Q: How does a nanobody grip a site where aromatic side chains lie among long, positively charged ones, so that it must cover greasy surface without stranding polar groups? The target is a KTSC domain-containing protein from Pseudomonadota.

Target sequence: MNTETKERPVIAMDKVESSQIAAIGHHPETNTLAIQFAARSGTGSIYHYSNFTAEDFAAFKGAESIGSHFGKVIKPNPEKYPFVKVWPALPEAV

Starting nanobody: EVQLVESGGGLVQAGGSLRLSCAASGFTSIPLAMTWYRQAPGKEREWVAAIYSGGITDYADSVKGRFTISRDNSKNTVYLQMNSLKPEDTAVYYCNVDTFDDDGYLVEYWGQGTQVTVSS

In silico complex, binder last:
Amino acid sequence: MNTETKERPVIAMDKVESSQIAAIGHHPETNTLAIQFAARSGTGSIYHYSNFTAEDFAAFKGAESIGSHFGKVIKPNPEKYPFVKVWPALPEAV
Amino acid sequence: EVQLVESGGGLVQAGGSLRLSCAASGFTSIPLAMTWYRQAPGKEREWVAAIYSGGITDYADSVKGRFTISRDNSKNTVYLQMNSLKPEDTAVYYCNVDTFDDDGYLVEYWGQGTQVTVSS
Repeated sequence: MNTETKERPVIAMDKVESSQIAAIGHHPETNTLAIQFAARSGTGSIYHYSNFTAEDFAAFKGAESIGSHFGKVIKPNPEKYPFVKVWPALPEAV
Repeated sequence: EVQLVESGGGLVQAGGSLRLSCAASGFTSIPLAMTWYRQAPGKEREWVAAIYSGGITDYADSVKGRFTISRDNSKNTVYLQMNSLKPEDTAVYYCNVDTFDDDGYLVEYWGQGTQVTVSS
């Protein structure tokens, strides 16, 4: 088992008003943004974005549109905000 | 329609190597994440390796140093180079993709799997 997956912070998530994003959270000690994306089926996956300061989170949380802020500010900048998927429980087989 | 097709599985002696491929078609953009999972008979499906659109790769401890994930974006194909194979690597290996659809929703796709059997 990769022990590095056990070292990811546990981040409390708050639901948001967005068609594309179900919930967001922030862990200020590690500058980590958590996003749970909205999915068409089942529970959406959670991704952790690094280098996401408290100021960055305040701007994101306070944005007029959470989805638009993600698409314009965060998503296009993967070198500034590197990201990984948080490994959830195994999905149901299809 | 989006499709994932795994190939490259087979029977190999312990210590040998295999290279798995996952060909992805029908995507309009580079997927957010492409991941290999594996499932041995009677066991839960387990995560093996991932490559993200931002370039980060990650590995389960059990395969770190032996397996390498890589991607050819021009072919929408992900590879898993498996070296120093052990009998405990015997499993069906599944390709998994997270991508955003045209409406911005995250969509997950699974391949049908390719069998890897490592004999002692």

A: It has to match both shape and charge. All structures and binding outcomes here are computed, and none comes from an assay. Numbering runs sequentially along each chain rather than by an antibody scheme. Mutations are always in the binder, and the partners they touch belong to the target. Each trial is compared with the reference, the best design so far.

Q: The first trial makes L32I and D101T. L32, in CDR1, rests on Y47 and F83, while D101, in CDR3, forms a salt bridge with R40. What happens?

A: Predicted affinity is about level, so the reference stays. The pose shifts, I32 keeps both aromatic partners, and T101 has no steady contact. That salt bridge appears dispensable here.

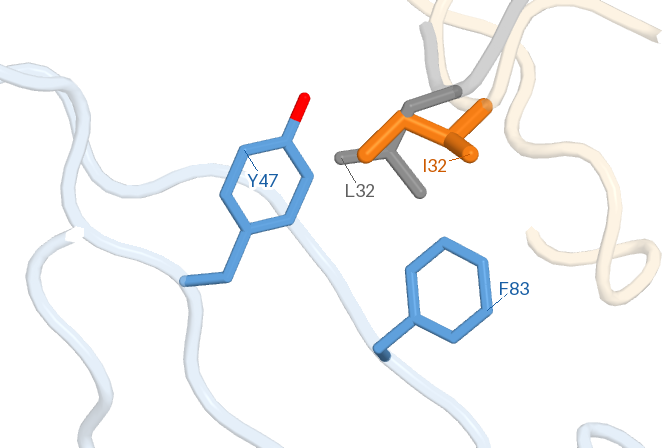
L32I beside target Y47 and F83, with the old side chain gray, the new one orange and target residues blue. Here and below, any dashes link polar atoms that lie close in one sampled model; only those that persist from model to model count as bonds in the text.

Q: What about Y52L, D101E and D103G? Y52, in CDR2, lies against Y47, F83, V84 and K85 and hydrogen-bonds to the K85 backbone. Both aspartates pair with R40.

A: The modelled interaction gets much weaker, and no reliable pose emerges. Leucine cannot supply tyrosine's hydrogen bond, a plausible cause, though the CDR3 mutations may contribute.

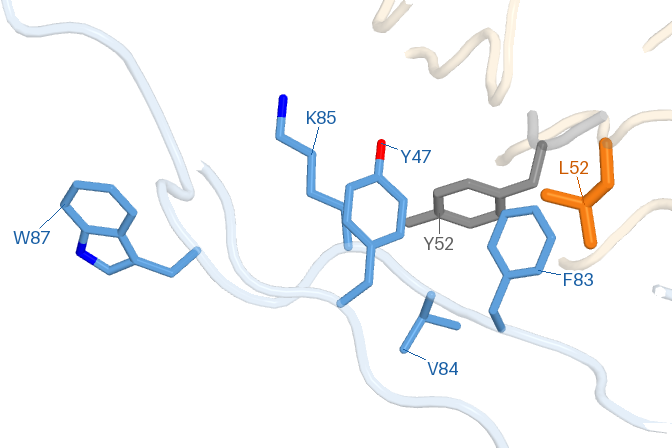
Y52L with target Y47, F83, V84, K85 and W87.

Q: Suppose Y52W is paired with F100Y, whose original ring sits against F37, F70 and K75?

A: This underperforms badly in silico, with no trustworthy placement. Tryptophan may be too bulky, or the added hydroxyl may suit the largely greasy patch poorly.

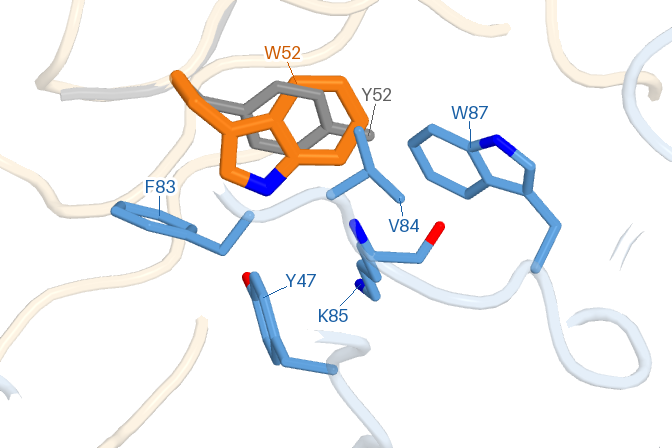
Y52W, laid onto the earlier pose, with target Y47, F83, V84 and K85.

Q: And D58K with D98Y? D58, in CDR2, pairs with R8. D98, in CDR3, pairs with K85 and hydrogen-bonds to Y47.

A: Predicted affinity falls steeply, leaving the pose uncertain. Removing two acids and adding a lysine probably suits these basic partners poorly.

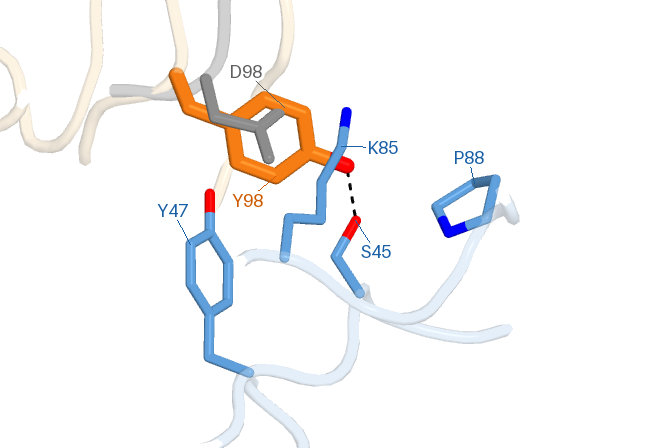
D98Y with target S45, Y47, K85 and P88.

Q: Next come L32G, Y59H and L106V. L32 covers Y47 and F83, and Y59 only grazes N2. L106, in CDR3, contacts F37 and S45 and shares a backbone hydrogen bond with A38.

A: The variant is far weaker in the model and finds no dependable pose. Trimming both leucines likely sacrifices hydrophobic cover.

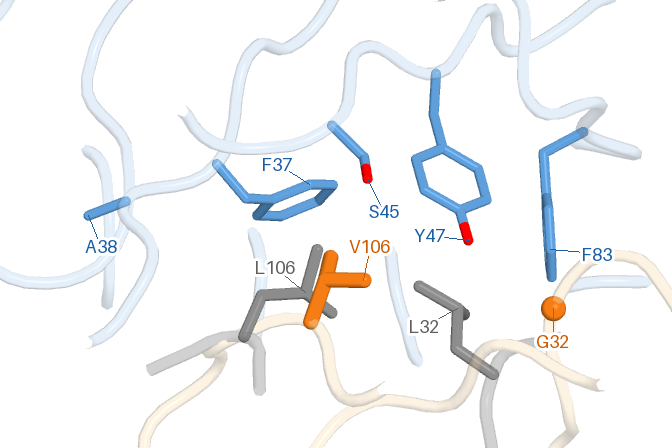
L106V and L32G with target F37, A38, S45, Y47 and F83.

Q: What of L32Y, at that same aromatic pair, with G54N, where the CDR2 glycine just brushes P78 and F83?

A: It outperforms the start in silico and becomes the reference. In a shifted pose, Y32 keeps Y47 and F83 and adds a hydrogen bond to Y49, while N54 rests on P78. The backbone of binder D103 also bonds to Q20. Either mutation could be responsible.

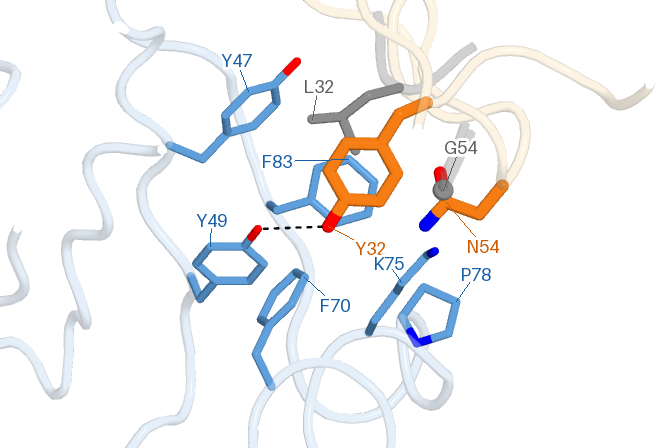
L32Y and G54N with target Y47, Y49, P78 and F83.

Q: Now take Y32L and Y105F. Y32 has that bond to Y49, and Y105, in CDR3, lies on S19.

A: Predicted affinity falls sharply. L32 still touches Y47 and F83 but cannot bond to Y49, and F105 moves to A38 and R40. The lost bond is a suspect, though two hydroxyls disappear together.

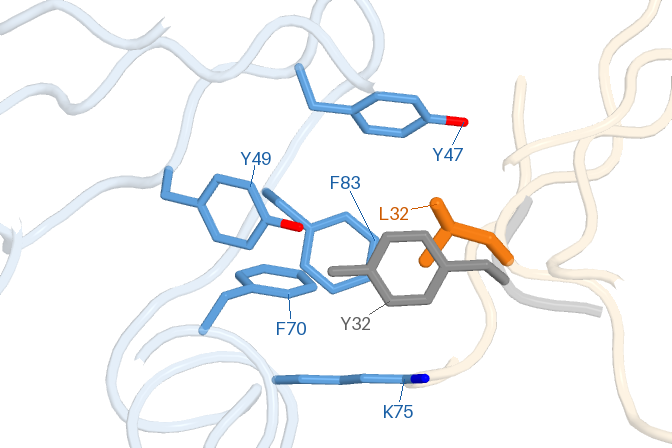
Y32L with target Y47, Y49 and F83.

Q: What if T99V and L106P join those two mutations? T99, in CDR3, has no steady partner, and L106 lies on F37 and Y47.

A: The modelled interaction again gets much weaker, now without a credible pose. Proline removes a backbone donor and may distort the loop.

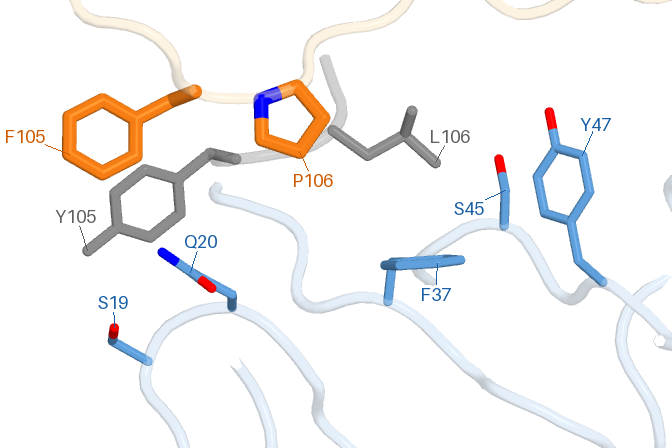
Y105F and L106P, laid onto the earlier pose, with target S19, Q20, F37 and Y47.

Q: How does Y32L fare with N54D, changing the residues that meet Y49 and P78?

A: It underperforms by a wide margin in silico, and its placement is unresolved. Besides losing tyrosine's hydroxyl, it may pay for putting a charge beside a nonpolar proline.

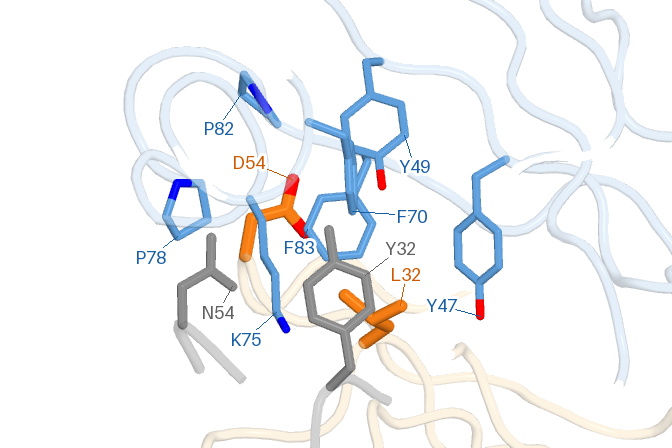
Y32L and N54D with target Y47, Y49, P78 and F83.

Q: Consider Y32L, Y52H, N54R and G104T. Y32 and N54 sit as before, Y52 contacts F83, V84 and the K85 backbone, and G104 skims Q20.

A: Predicted affinity falls a long way, with no convincing pose. Losing both tyrosines around F83 could explain it, but four mutations blur the cause.

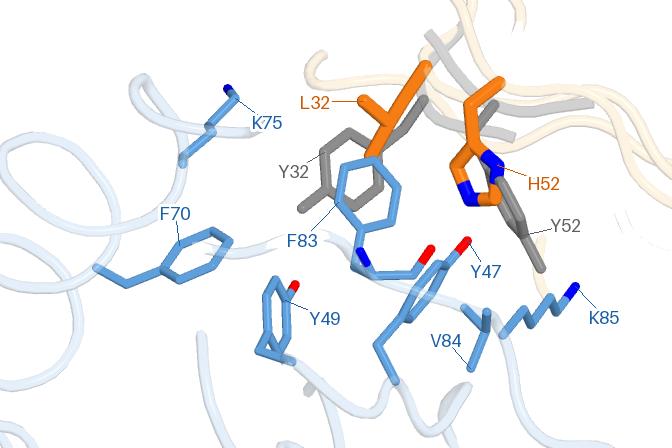
Y32L and Y52H, laid onto the earlier pose, with target Y47, Y49, F83, V84 and K85.

Q: Then there are I56N, D58N and V107Y. Neither I56 in CDR2 nor V107 in CDR3 has a steady contact, while D58 pairs with R8.

A: The modelled interaction gets stronger, and all three enter the reference. The pose shifts, with N56 still unengaged, N58 grazing V84 and Y107 lying against R40. A ring against arginine may help, although nothing isolates its effect. The R8 salt bridge is evidently not required.

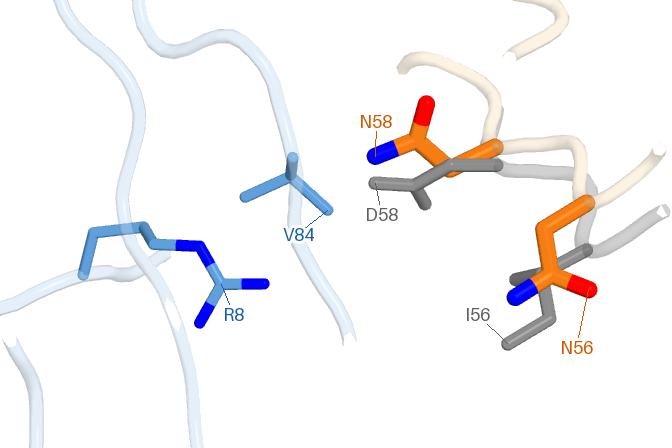
D58N and I56N with target R8 and V84.

Q: What about N96R and E108S in CDR3? N96 hydrogen-bonds to K85, and E108 forms a salt bridge with it.

A: Predicted affinity falls heavily. In a shifted pose, R96 bonds to S45 but brings positive charge close to K85, and S108 scarcely reaches S45. Repulsion is a likely cause.

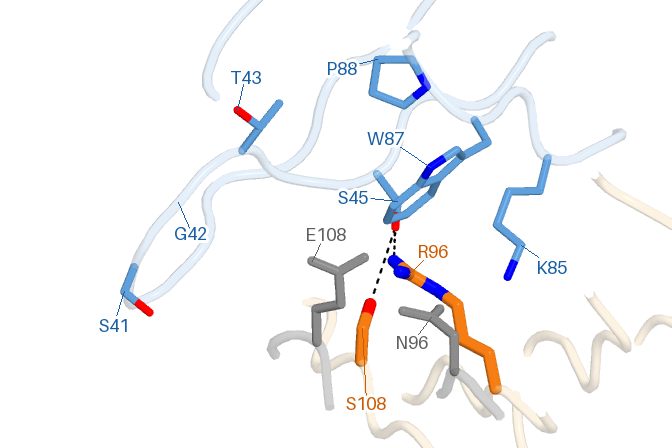
N96R and E108S with target S45, K85 and W87.

Q: Another trial combines Y52K, D98S, Y105F and Y109D. Y52 lies along F83, V84 and K85, and D98 engages S45, Y47 and K85. Y105 bonds to S19 and touches Q20, while Y109 has no steady partner.

A: The combination underperforms severely in silico. K52 holds only F83, S98 bonds only to Y47, F105 stays on S19 and Q20, and D109 remains unengaged. Losing two holds on K85 probably matters most.

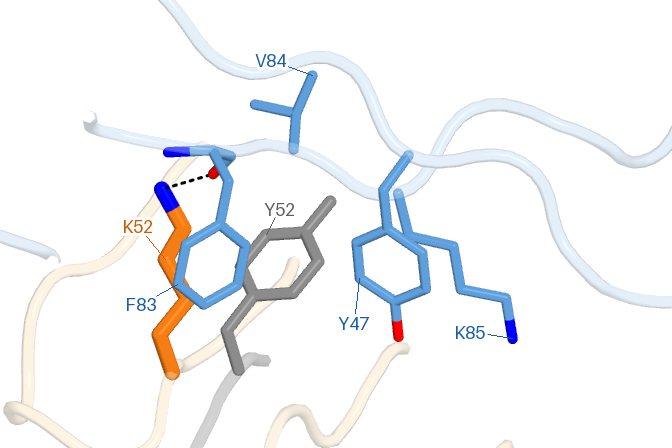
Y52K with target Y47, F83, V84 and K85.

Q: And Y32F, Y105F and L106P? Y32 touches Y47, K75 and F83 and bonds to Y49, Y105 bonds to S19, and L106 rests on F37.

A: The modelled interaction gets far weaker. F32 retains only Y47, P106 lies on F37 and Y47, and F105 reaches F37, F70 and K75, the patch used by binder F100. This suggests a rearranged loop, so the missing hydroxyl at 32 cannot take all the blame.

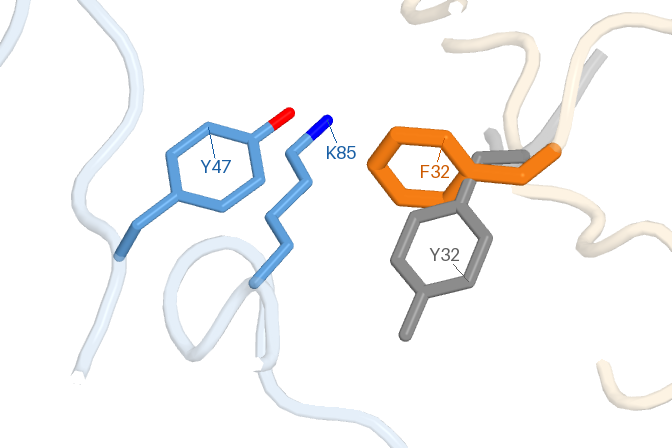
Y32F, with the old binder laid onto the new pose, beside target Y47 and K85.

Q: What follows from Y32L, N58D, Y105F and Y107V? The old residues meet Y49, V84, S19 and R40, respectively, with N58 making only slight contact.

A: There is a large fall in predicted affinity. Yet in the shifted pose, D58 pairs with K6, and binder D101 and D103 pair with R40. L32 keeps Y47 and F83, F105 moves to A38 and R40, and V107 hardly reaches R40. The extra salt bridges apparently cannot replace what the tyrosines provide.

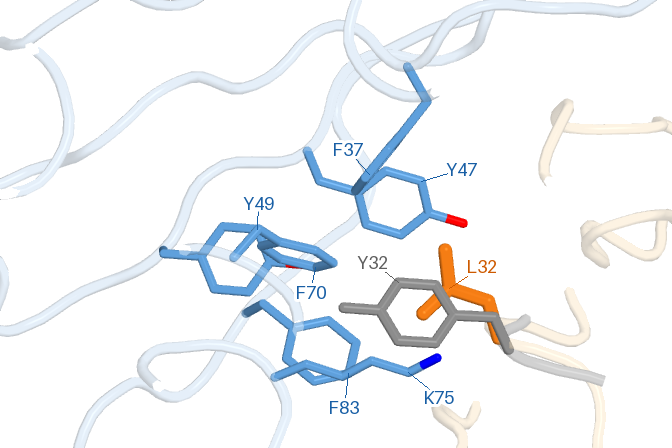
Y32L with target Y47, Y49, K75 and F83.

Q: How about N54G, Y105F and Y107E, where the old residues rest on P78, on S19 and Q20, and on R40?

A: This underperforms greatly in silico. E107 forms a salt bridge with R40, but G54 only brushes P78 and E79, F105 moves to A38, A39 and R40, and binder Y32 loses Y47. The charge pair seems not to compensate for the disturbed packing.

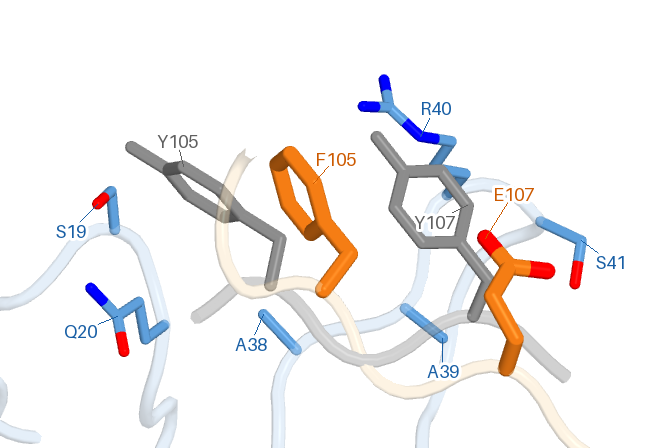
Y105F and Y107E with target S19, Q20, A38, A39 and R40.

Q: Take N54T, T99V, Y105F and E108S. N54 rests on P78, T99 has no steady contact, Y105 bonds to S19, and E108 pairs with K85.

A: Predicted affinity rises, making this the reference. T54 touches both P78 and F83, perhaps helped by its methyl group. V99 stays unengaged, F105 remains on S19 and Q20, and S108 grazes S45. No single mutation earns the credit, but Y105F and E108S are tolerated here, which points toward their companions in the earlier losses.

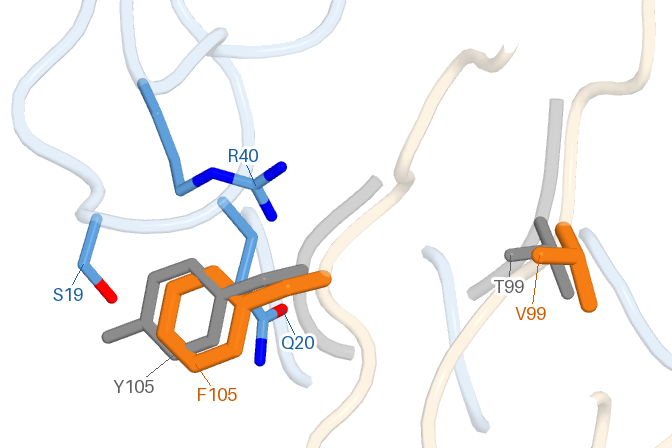
Y105F and T99V with target S19, Q20 and R40.

Q: What do D98E and Y107W do? D98 bonds to S45 and Y47 and pairs with K85, while Y107 lies against R40.

A: The modelled interaction is essentially unchanged, and the reference stays. E98 keeps those polar contacts and W107 still covers R40. Preserving the acid and the ring appears sufficient.

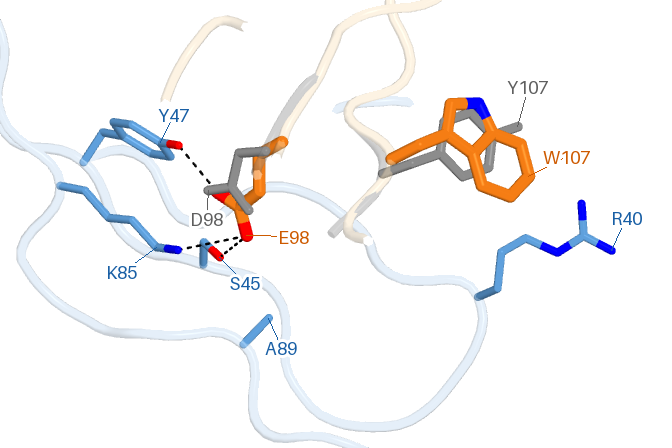
D98E and Y107W with target R40, S45, Y47 and K85.

Q: And Y32V, N96Y and D98E? Y32 bonds to Y49, N96 bonds to K85, and D98 has the partners just described.

A: Predicted affinity falls markedly. The pose shifts, V32 keeps Y47 and F83 without reaching Y49, and Y96 only skims K85 and W87. E98 retains its polar contacts and is tolerated in the previous trial, so the lost hydrogen bonds at 32 and 96 are likelier causes.

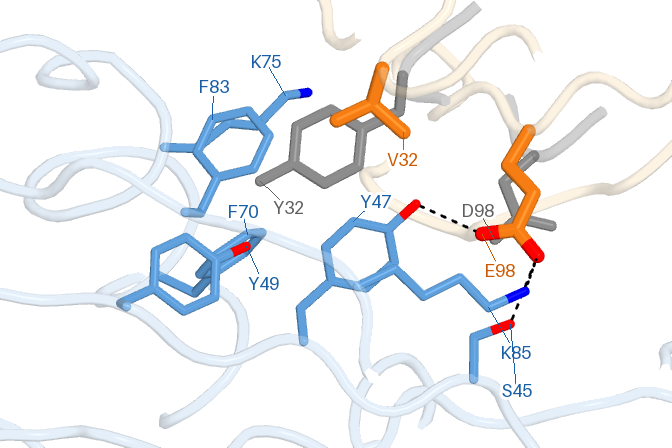
D98E and Y32V with target S45, Y47, Y49, F83 and K85.

Q: Which design is best overall?

A: It is the reference carrying L32Y, G54T, I56N, D58N, T99V, Y105F, V107Y and E108S. It far outperforms the start in silico, with a confidently predicted interface.

Final nanobody: EVQLVESGGGLVQAGGSLRLSCAASGFTSIPYAMTWYRQAPGKEREWVAAIYSTGNTNYADSVKGRFTISRDNSKNTVYLQMNSLKPEDTAVYYCNVDVFDDDGFLYSYWGQGTQVTVSS

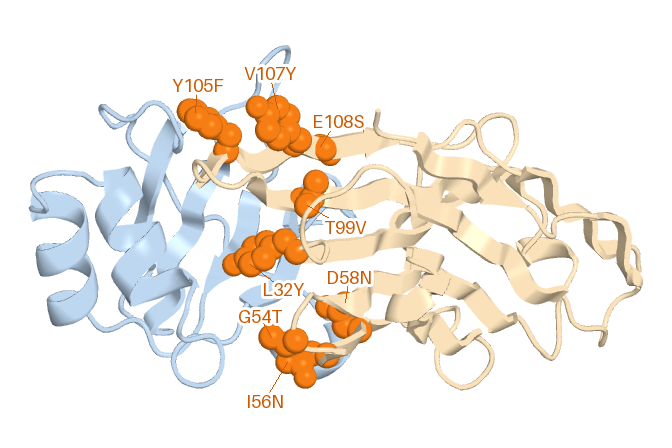
The final complex, with the target pale blue, the binder pale orange and side chains that differ from the start as orange spheres.

Q: What does this target want from a binder?

A: The predictions favor tyrosine at binder 32, covering target Y47 and F83 and bonding to Y49, and tyrosine at 52, lying along F83 to K85 and bonding to the backbone. Target K85 is well served by binder N96 and an acid at 98. Binder F100 and L106 cover the patch around target F37, a small uncharged residue such as threonine at 54 meets P78, F105 lies on S19 and Q20, and tyrosine or tryptophan at 107 suits R40.

They disfavor positive charge near target K85, replacing either central tyrosine, proline at binder 106, and trading packing for peripheral salt bridges. Since mutations always come in groups, these preferences remain inferences.